Client: The target is 26S proteasome non-ATPase regulatory subunit 8: MGYSSCHSFFGDELPDSAYKHQLLGLNLLFLLSQNRVAEFHTELERLPAKDIQTNVYIKHPVSLEQYLMEGSYNKVFLAKGNIPAESYTFFIDILLDTIRDEIAGCIEKAYEKILFNEGARVLFFNTPKKMTEYAKKRGWVLGPHNYYSFSSQQQKPEDTTIPSTELAKQVIEYARQLEMIV

The starting minibinder is: GHHGGSAKEKARKARMKRFKELEPIAMKLEKQAAESQKKLKKDPDNEKIAKITHALYMRAMKVVQQILAL

In silico complex, binder last:
Amino acid sequence: MGYSSCHSFFGDELPDSAYKHQLLGLNLLFLLSQNRVAEFHTELERLPAKDIQTNVYIKHPVSLEQYLMEGSYNKVFLAKGNIPAESYTFFIDILLDTIRDEIAGCIEKAYEKILFNEGARVLFFNTPKKMTEYAKKRGWVLGPHNYYSFSSQQQKPEDTTIPSTELAKQVIEYARQLEMIV
Amino acid sequence: GHHGGSAKEKARKARMKRFKELEPIAMKLEKQAAESQKKLKKDPDNEKIAKITHALYMRAMKVVQQILAL
Repeated sequence: MGYSSCHSFFGDELPDSAYKHQLLGLNLLFLLSQNRVAEFHTELERLPAKDIQTNVYIKHPVSLEQYLMEGSYNKVFLAKGNIPAESYTFFIDILLDTIRDEIAGCIEKAYEKILFNEGARVLFFNTPKKMTEYAKKRGWVLGPHNYYSFSSQQQKPEDTTIPSTELAKQVIEYARQLEMIV
Repeated sequence: GHHGGSAKEKARKARMKRFKELEPIAMKLEKQAAESQKKLKKDPDNEKIAKITHALYMRAMKVVQQILAL
């Protein structure tokens, strides 16, 4: 209800322009794509509630953050089809690559192999070519009966920018329900 | 008498002047990045175009953040 007046200092001090909201929205998306979620929320708190609810340039990154919190990755991938500006595609692609890498890492830890079509579905690839290219990037080897194998791959310890345990569990449970384990 | 108005009004005018300097730079960089991105869609494996597109977008975001810091 009543946050708008307390958090509108940037809006009130900068001149009104058609470009202003585009810049604000683009910065929010940029922060999200760089995994700078704390800064994303700080900047969002400075914006009027009406802009968050109604401005297409602001609503889009807010919706993406909500989908990420929910673990609704399919909605993140679908959001690429409804962008307010072409520049959003570049930053959304960075975000999608990060999500795919997290899902693929979970698959590698949970299973010894994955069926080609199940991998493509879980990683949200629309074409076999893109799935093949991604699997090559990961070092996955296509074996008999159209299964990718990754038992020879070792993941080195990484720094602590790992997604929450709840997100990893949701991805693994979704994969199990998709019959990729016969 | 005051020497040219309040400190608040001088600060506001300076921010407005800086905004008018930075806004067209940010717009130009974003447009150049978008044009480069369209070329990349036609030739997705071209690493030179991919590097140019990334550099243009990152440069544009540096200017955007300068504007938002006013």

Consultant: All structures and binding effects here are computed, not measured.

Client: The first trial is A26M/H54I on the binder. Should I worry about binding?

Consultant: Yes, it is predicted to worsen. Binder A26 only grazes target Y19, and methionine adds just a glancing contact with target L23. Isoleucine at 54 rests on target F90, as histidine does. The binder shifts, however, losing its salt bridges from R15 to target E13 and K41 to target E86, and its E23 leaves target Y19. Either mutation could be responsible. The starting design remains the parent.

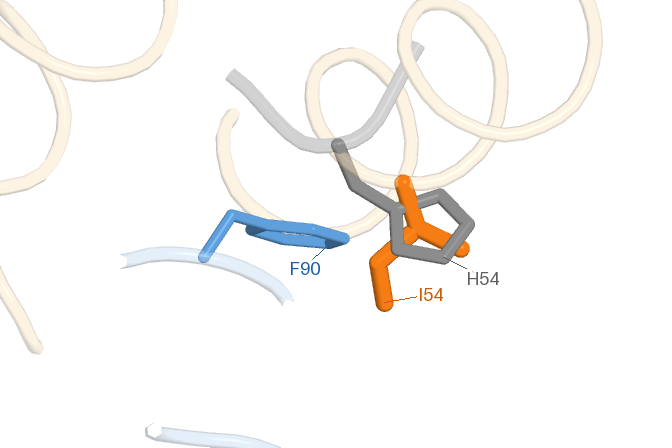
H54I beside target F90, with the old side chain gray, the new one orange and target residues blue. The close-ups each come from a single predicted structure, whose polar contacts are dashed; the description keeps to bonds found in a majority of the models.

Client: Would H54L/Y57M hurt how this binder sticks to the target?

Consultant: Yes, it's predicted to hurt badly. On the binder's second helix, Y57 lies against target S87, F90 and F91. Methionine keeps both phenylalanines but loses S87, while leucine at 54 still meets F90. The pose moves, separating binder M27 from target Y19 and binder K41 from target E86. A broad ring may suit this aromatic patch better than a flexible chain.

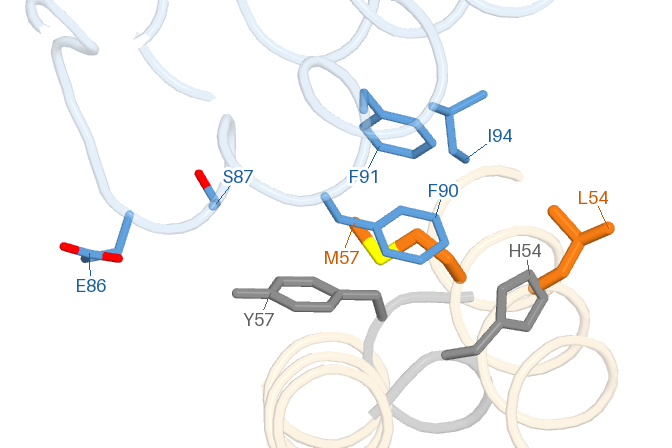
Y57M and H54L with target S87, F90 and F91.

Client: Rate Y57T/M61Y as positive, negative or null for affinity.

Consultant: Strongly negative, by prediction. In the parent, M61 nestles among target L26, N27, F30 and F91, next to the patch that binder Y57 covers. The variant has no reliable bound pose, so its contacts are unknown. Threonine may be too short at 57, and tyrosine too bulky at 61.

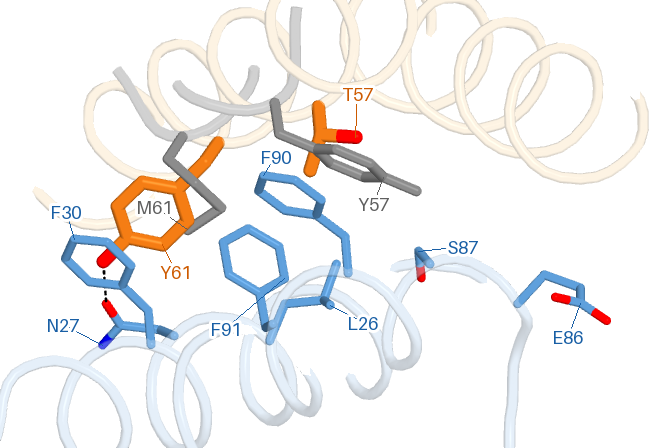
M61Y and Y57T with target L26, N27, F30, F90 and F91.

Client: True or false: relative to the parent, M61W/Q65M would favor binding.

Consultant: False; it is expected to disfavor binding heavily. Binder Q65 hydrogen-bonds to target N27, a job methionine is poorly suited to. Tryptophan puts a large, rigid ring where binder M61 fits between target side chains. Either could matter, but this is inference, since the variant cannot be placed with confidence.

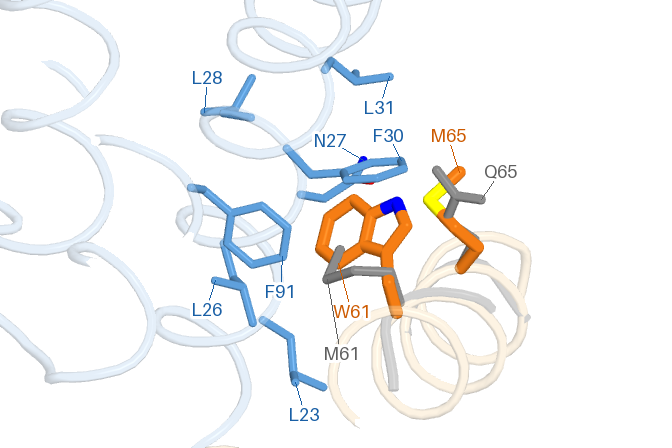
M61W and Q65M laid onto the parent's pose, near target L26, N27, F30 and F91.

Client: How does M61Q/I67P alter the interaction?

Consultant: The predicted interaction is greatly diminished, and no dependable pose emerges. Glutamine is about as long as binder M61 but brings a polar amide into mostly greasy surroundings. Binder I67 leans on target L23, and proline, lacking a backbone amide hydrogen, may distort that end of the second helix.

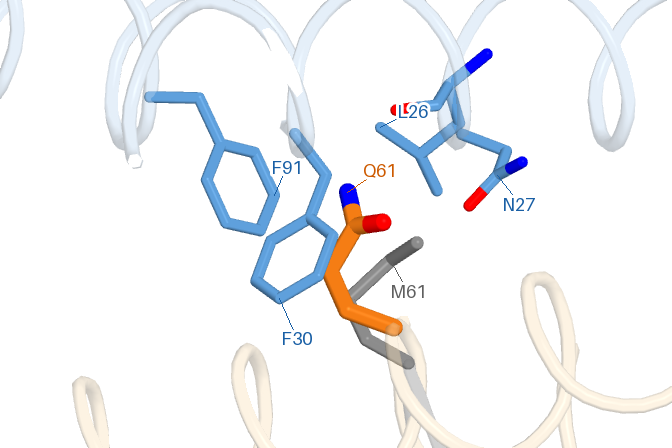
M61Q laid onto the parent's pose, among target L26, N27, F30 and F91.

Client: With E23M/H54D, would you call the result a stronger or weaker binder?

Consultant: Much weaker, as modelled. On the first helix, methionine at 23 keeps the contact with target Y19 and adds target L23, while aspartate at 54 still touches target F90. Those contacts don't explain the drop. A negative charge against a phenylalanine could be costly, but its effect isn't isolated.

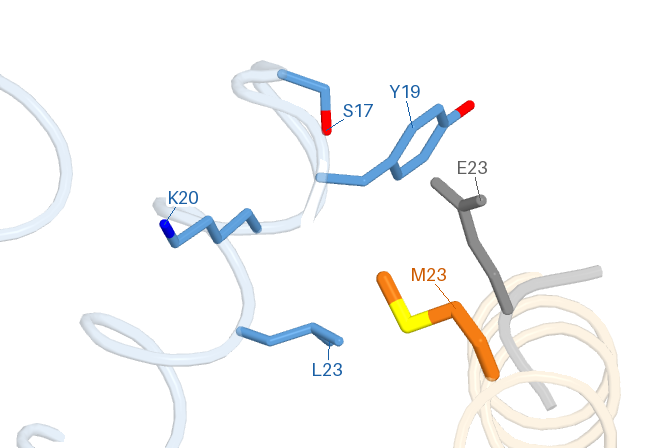
E23M with target S17, Y19, K20 and L23.

Client: Should I be worried about Y57L/L68M?

Consultant: Yes, binding is predicted to fall sharply. Binder L68 sits on target L24 and N27, and methionine also reaches target F10 and L23. Leucine at 57 keeps target F90 and F91 but loses S87. Elsewhere, binder T53, M61 and I67 part from target F90, N27 and L23, respectively. Wider reach at one position apparently fails to offset looser packing along the helix.

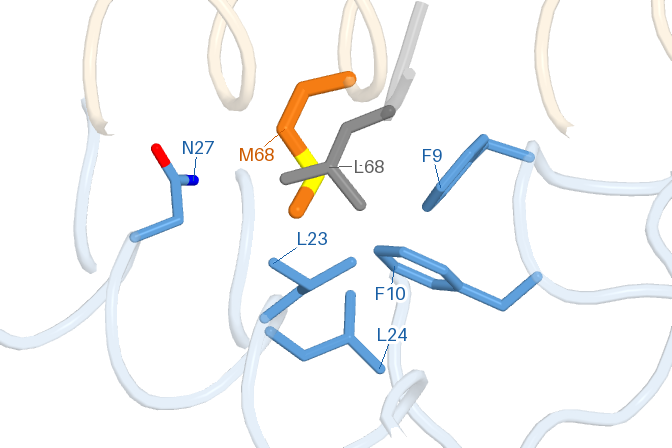
L68M with target F10, L23, L24 and N27.

Client: Would E23L/Y57T hurt the binder's hold?

Consultant: Yes, severely, according to the prediction. The parent's E23 touches target Y19 and its Y57 covers target F90 and F91, but the variant's placement is too uncertain to compare. Both trials containing Y57T end this way, which suggests that a small side chain cannot replace the ring.

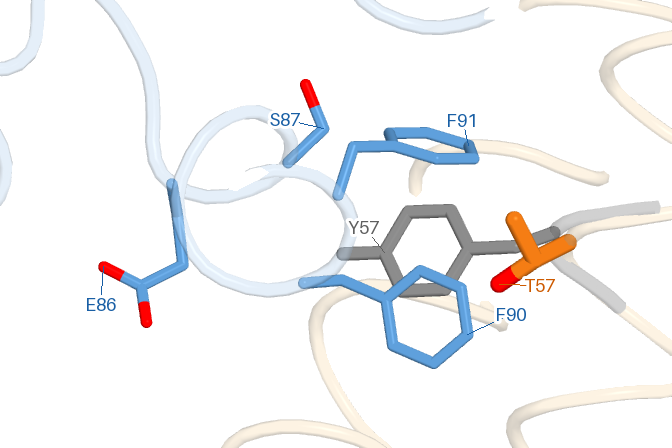
Y57T laid onto the parent's pose, beside target S87, F90 and F91.

Client: Is E23Q/D45K positive, negative or null for affinity?

Consultant: Positive, by prediction. Glutamine at 23 stays against target Y19 while shedding the negative charge. In the binder's loop, D45 has no steady partner, and lysine only brushes target E133. Binder F19 gains target Y19 as binder M27 loses it, and binder M16 trades target P15 for E13. Removing acidic groups may suit a surface with several acids of its own, though neither mutation can take sole credit. This variant becomes the parent.

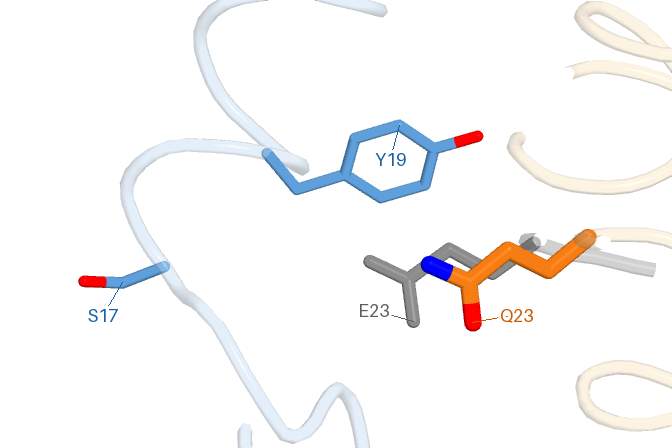
E23Q beside target S17 and Y19.

Client: True or false: R15A/Q23V would favor binding over this new parent.

Consultant: False; computed binding is far poorer. Binder R15 has no stable contact in this parent, nor does alanine. Valine at 23 still meets target Y19, but binder M16 loses target E13 and binder F19 loses target Y19. Valine branches close to the backbone and suits helices poorly, so it may unsettle this stretch.

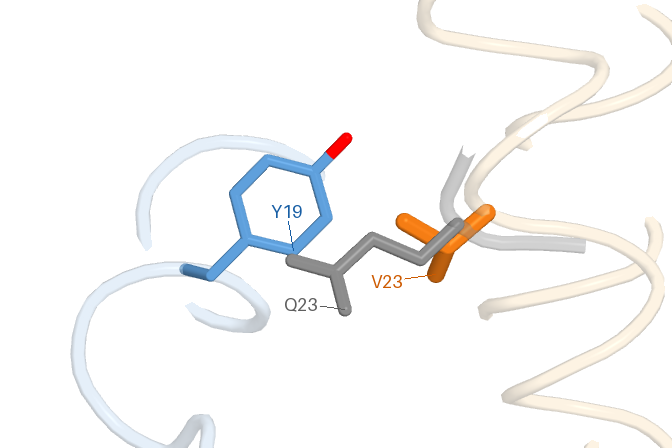
Q23V beside target Y19.

Client: State how L68E/L70V alters the interaction.

Consultant: It is predicted to be much diminished. The parent's L68 lies across target L23, L24 and N27, whereas its L70, at the tail, has no lasting contact. The variant gives no trustworthy pose. My main suspect is the glutamate, because burying a charge against leucines is usually costly.

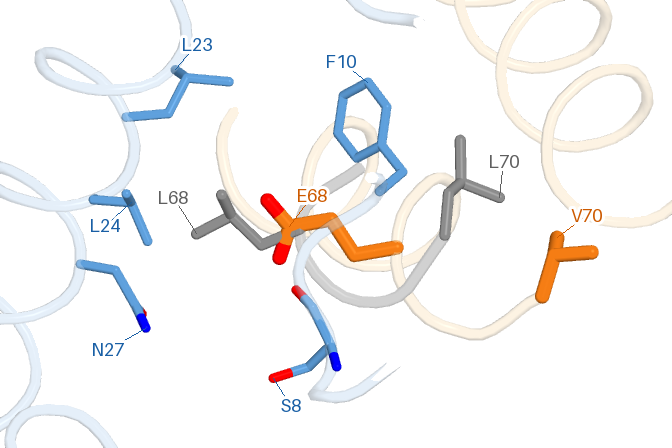
L68E and L70V laid onto the parent's pose, near target F10, L23, L24 and N27.

Client: Would Y57K/L70M make a stronger or weaker binder?

Consultant: Far weaker is the prediction, with no convincing bound arrangement. Lysine replaces the ring covering target S87, F90 and F91 with a flexible, charged chain. That seems the likelier cause, since binder L70 has no steady contact to lose and every trial replacing Y57 so far fares badly.

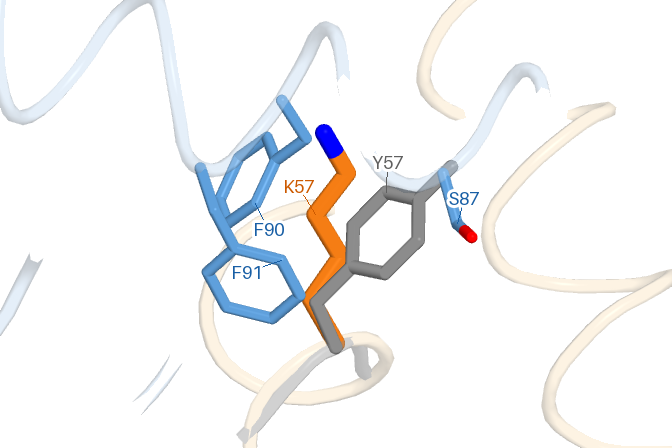
Y57K laid onto the parent's pose, beside target S87, F90 and F91.

Client: Is M16K/Q65N anything to worry about?

Consultant: Yes, binding is expected to worsen. Binder M16 rests on target E13, but lysine finds no steady partner despite its opposite charge. Asparagine at 65 is one carbon shorter than glutamine and only skims target N27, suggesting that the hydrogen bond needs the extra reach. Binder F19 also moves from target L14 to D16.

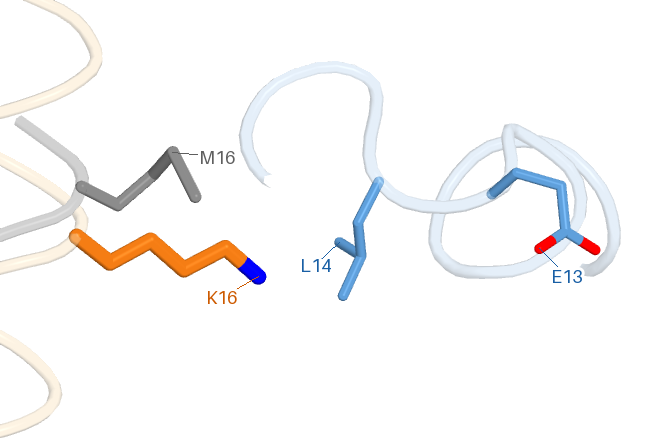
M16K with target E13 and L14.

Client: Would R15L/L70R hurt binding?

Consultant: Yes, it's predicted to hurt a great deal, leaving the pose unresolved. Neither binder residue has a steady target contact in the parent, so the contacts don't explain this result.

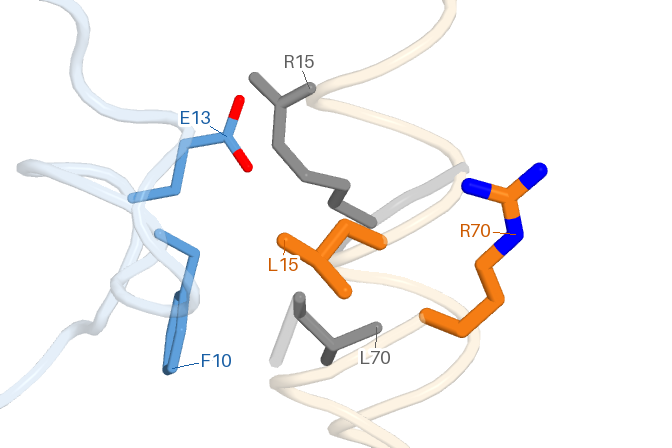
R15L and L70R laid onto the parent's pose, near target F10 and E13.

Client: How would you rate A26Q/Q37Y for affinity?

Consultant: Positive, as computed. Both positions are on the binder's first helix and only graze the target in the parent, A26 at target Y19 and Q37 at target E86, T89 and F90. Glutamine at 26 now presses against target Y19 and hydrogen-bonds to it. Tyrosine at 37 lies on target F90 and D93, with a hydrogen bond to D93. Binder E30 gains packing with target S87 as binder Y57 loses it, and binder H54 leaves target F90. Both new side chains combine packing with a polar bond, which plausibly explains the gain, though their shares can't be separated. Both are kept.

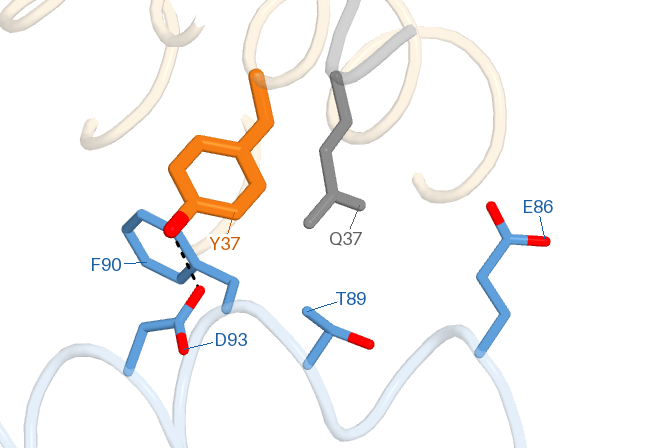
Q37Y with target E86, T89, F90 and D93.

Client: Which design is best overall?

Consultant: The one carrying E23Q/A26Q/Q37Y/D45K, which has a confidently modelled interface and is predicted to bind far better than the start: GHHGGSAKEKARKARMKRFKELQPIQMKLEKQAAESYKKLKKDPKNEKIAKITHALYMRAMKVVQQILAL

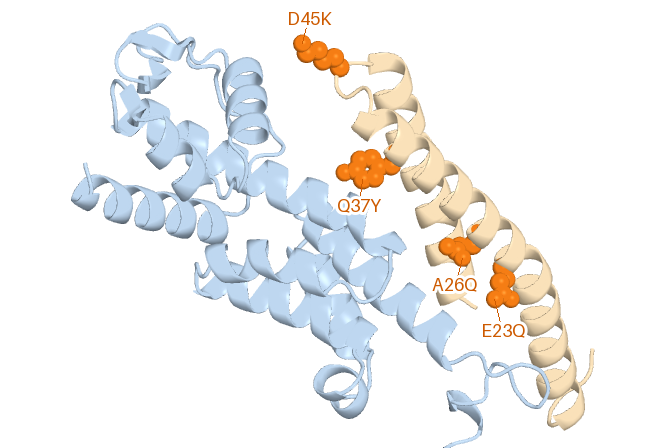
The whole final complex, with the target pale blue, the binder pale orange and side chains that differ from the start as orange spheres.

Client: What does this target want from a binder?

Consultant: The predictions favor a largely hydrophobic face on the binder's second helix. That means aromatic Y57 on target F90 and F91, flexible M61 among target L26, N27, F30 and F91, and L68 on target L23 and L24. Binder T53, M58, V64 and I67 fill out that face, and Q65 supplies an amide long enough to bond to target N27.

On the first helix, they favor side chains that both pack and hydrogen-bond: Q26 at target Y19, and Y37 at target F90 and D93. Neutral Q23 also meets target Y19, while binder M16 and F19 cover the target loop around E13 and L14. The value of binder K45 is uncertain, as it ends up near the like-charged target K136.

They disfavor losing the ring at 57, rings or an amide at 61, charge at 68, a shorter or nonpolar residue at 65, and proline at 67. Variants with a hydrophobic residue at 23 or a replacement for H54 also fare poorly. Every trial pairs two mutations, so each of these preferences remains an inference.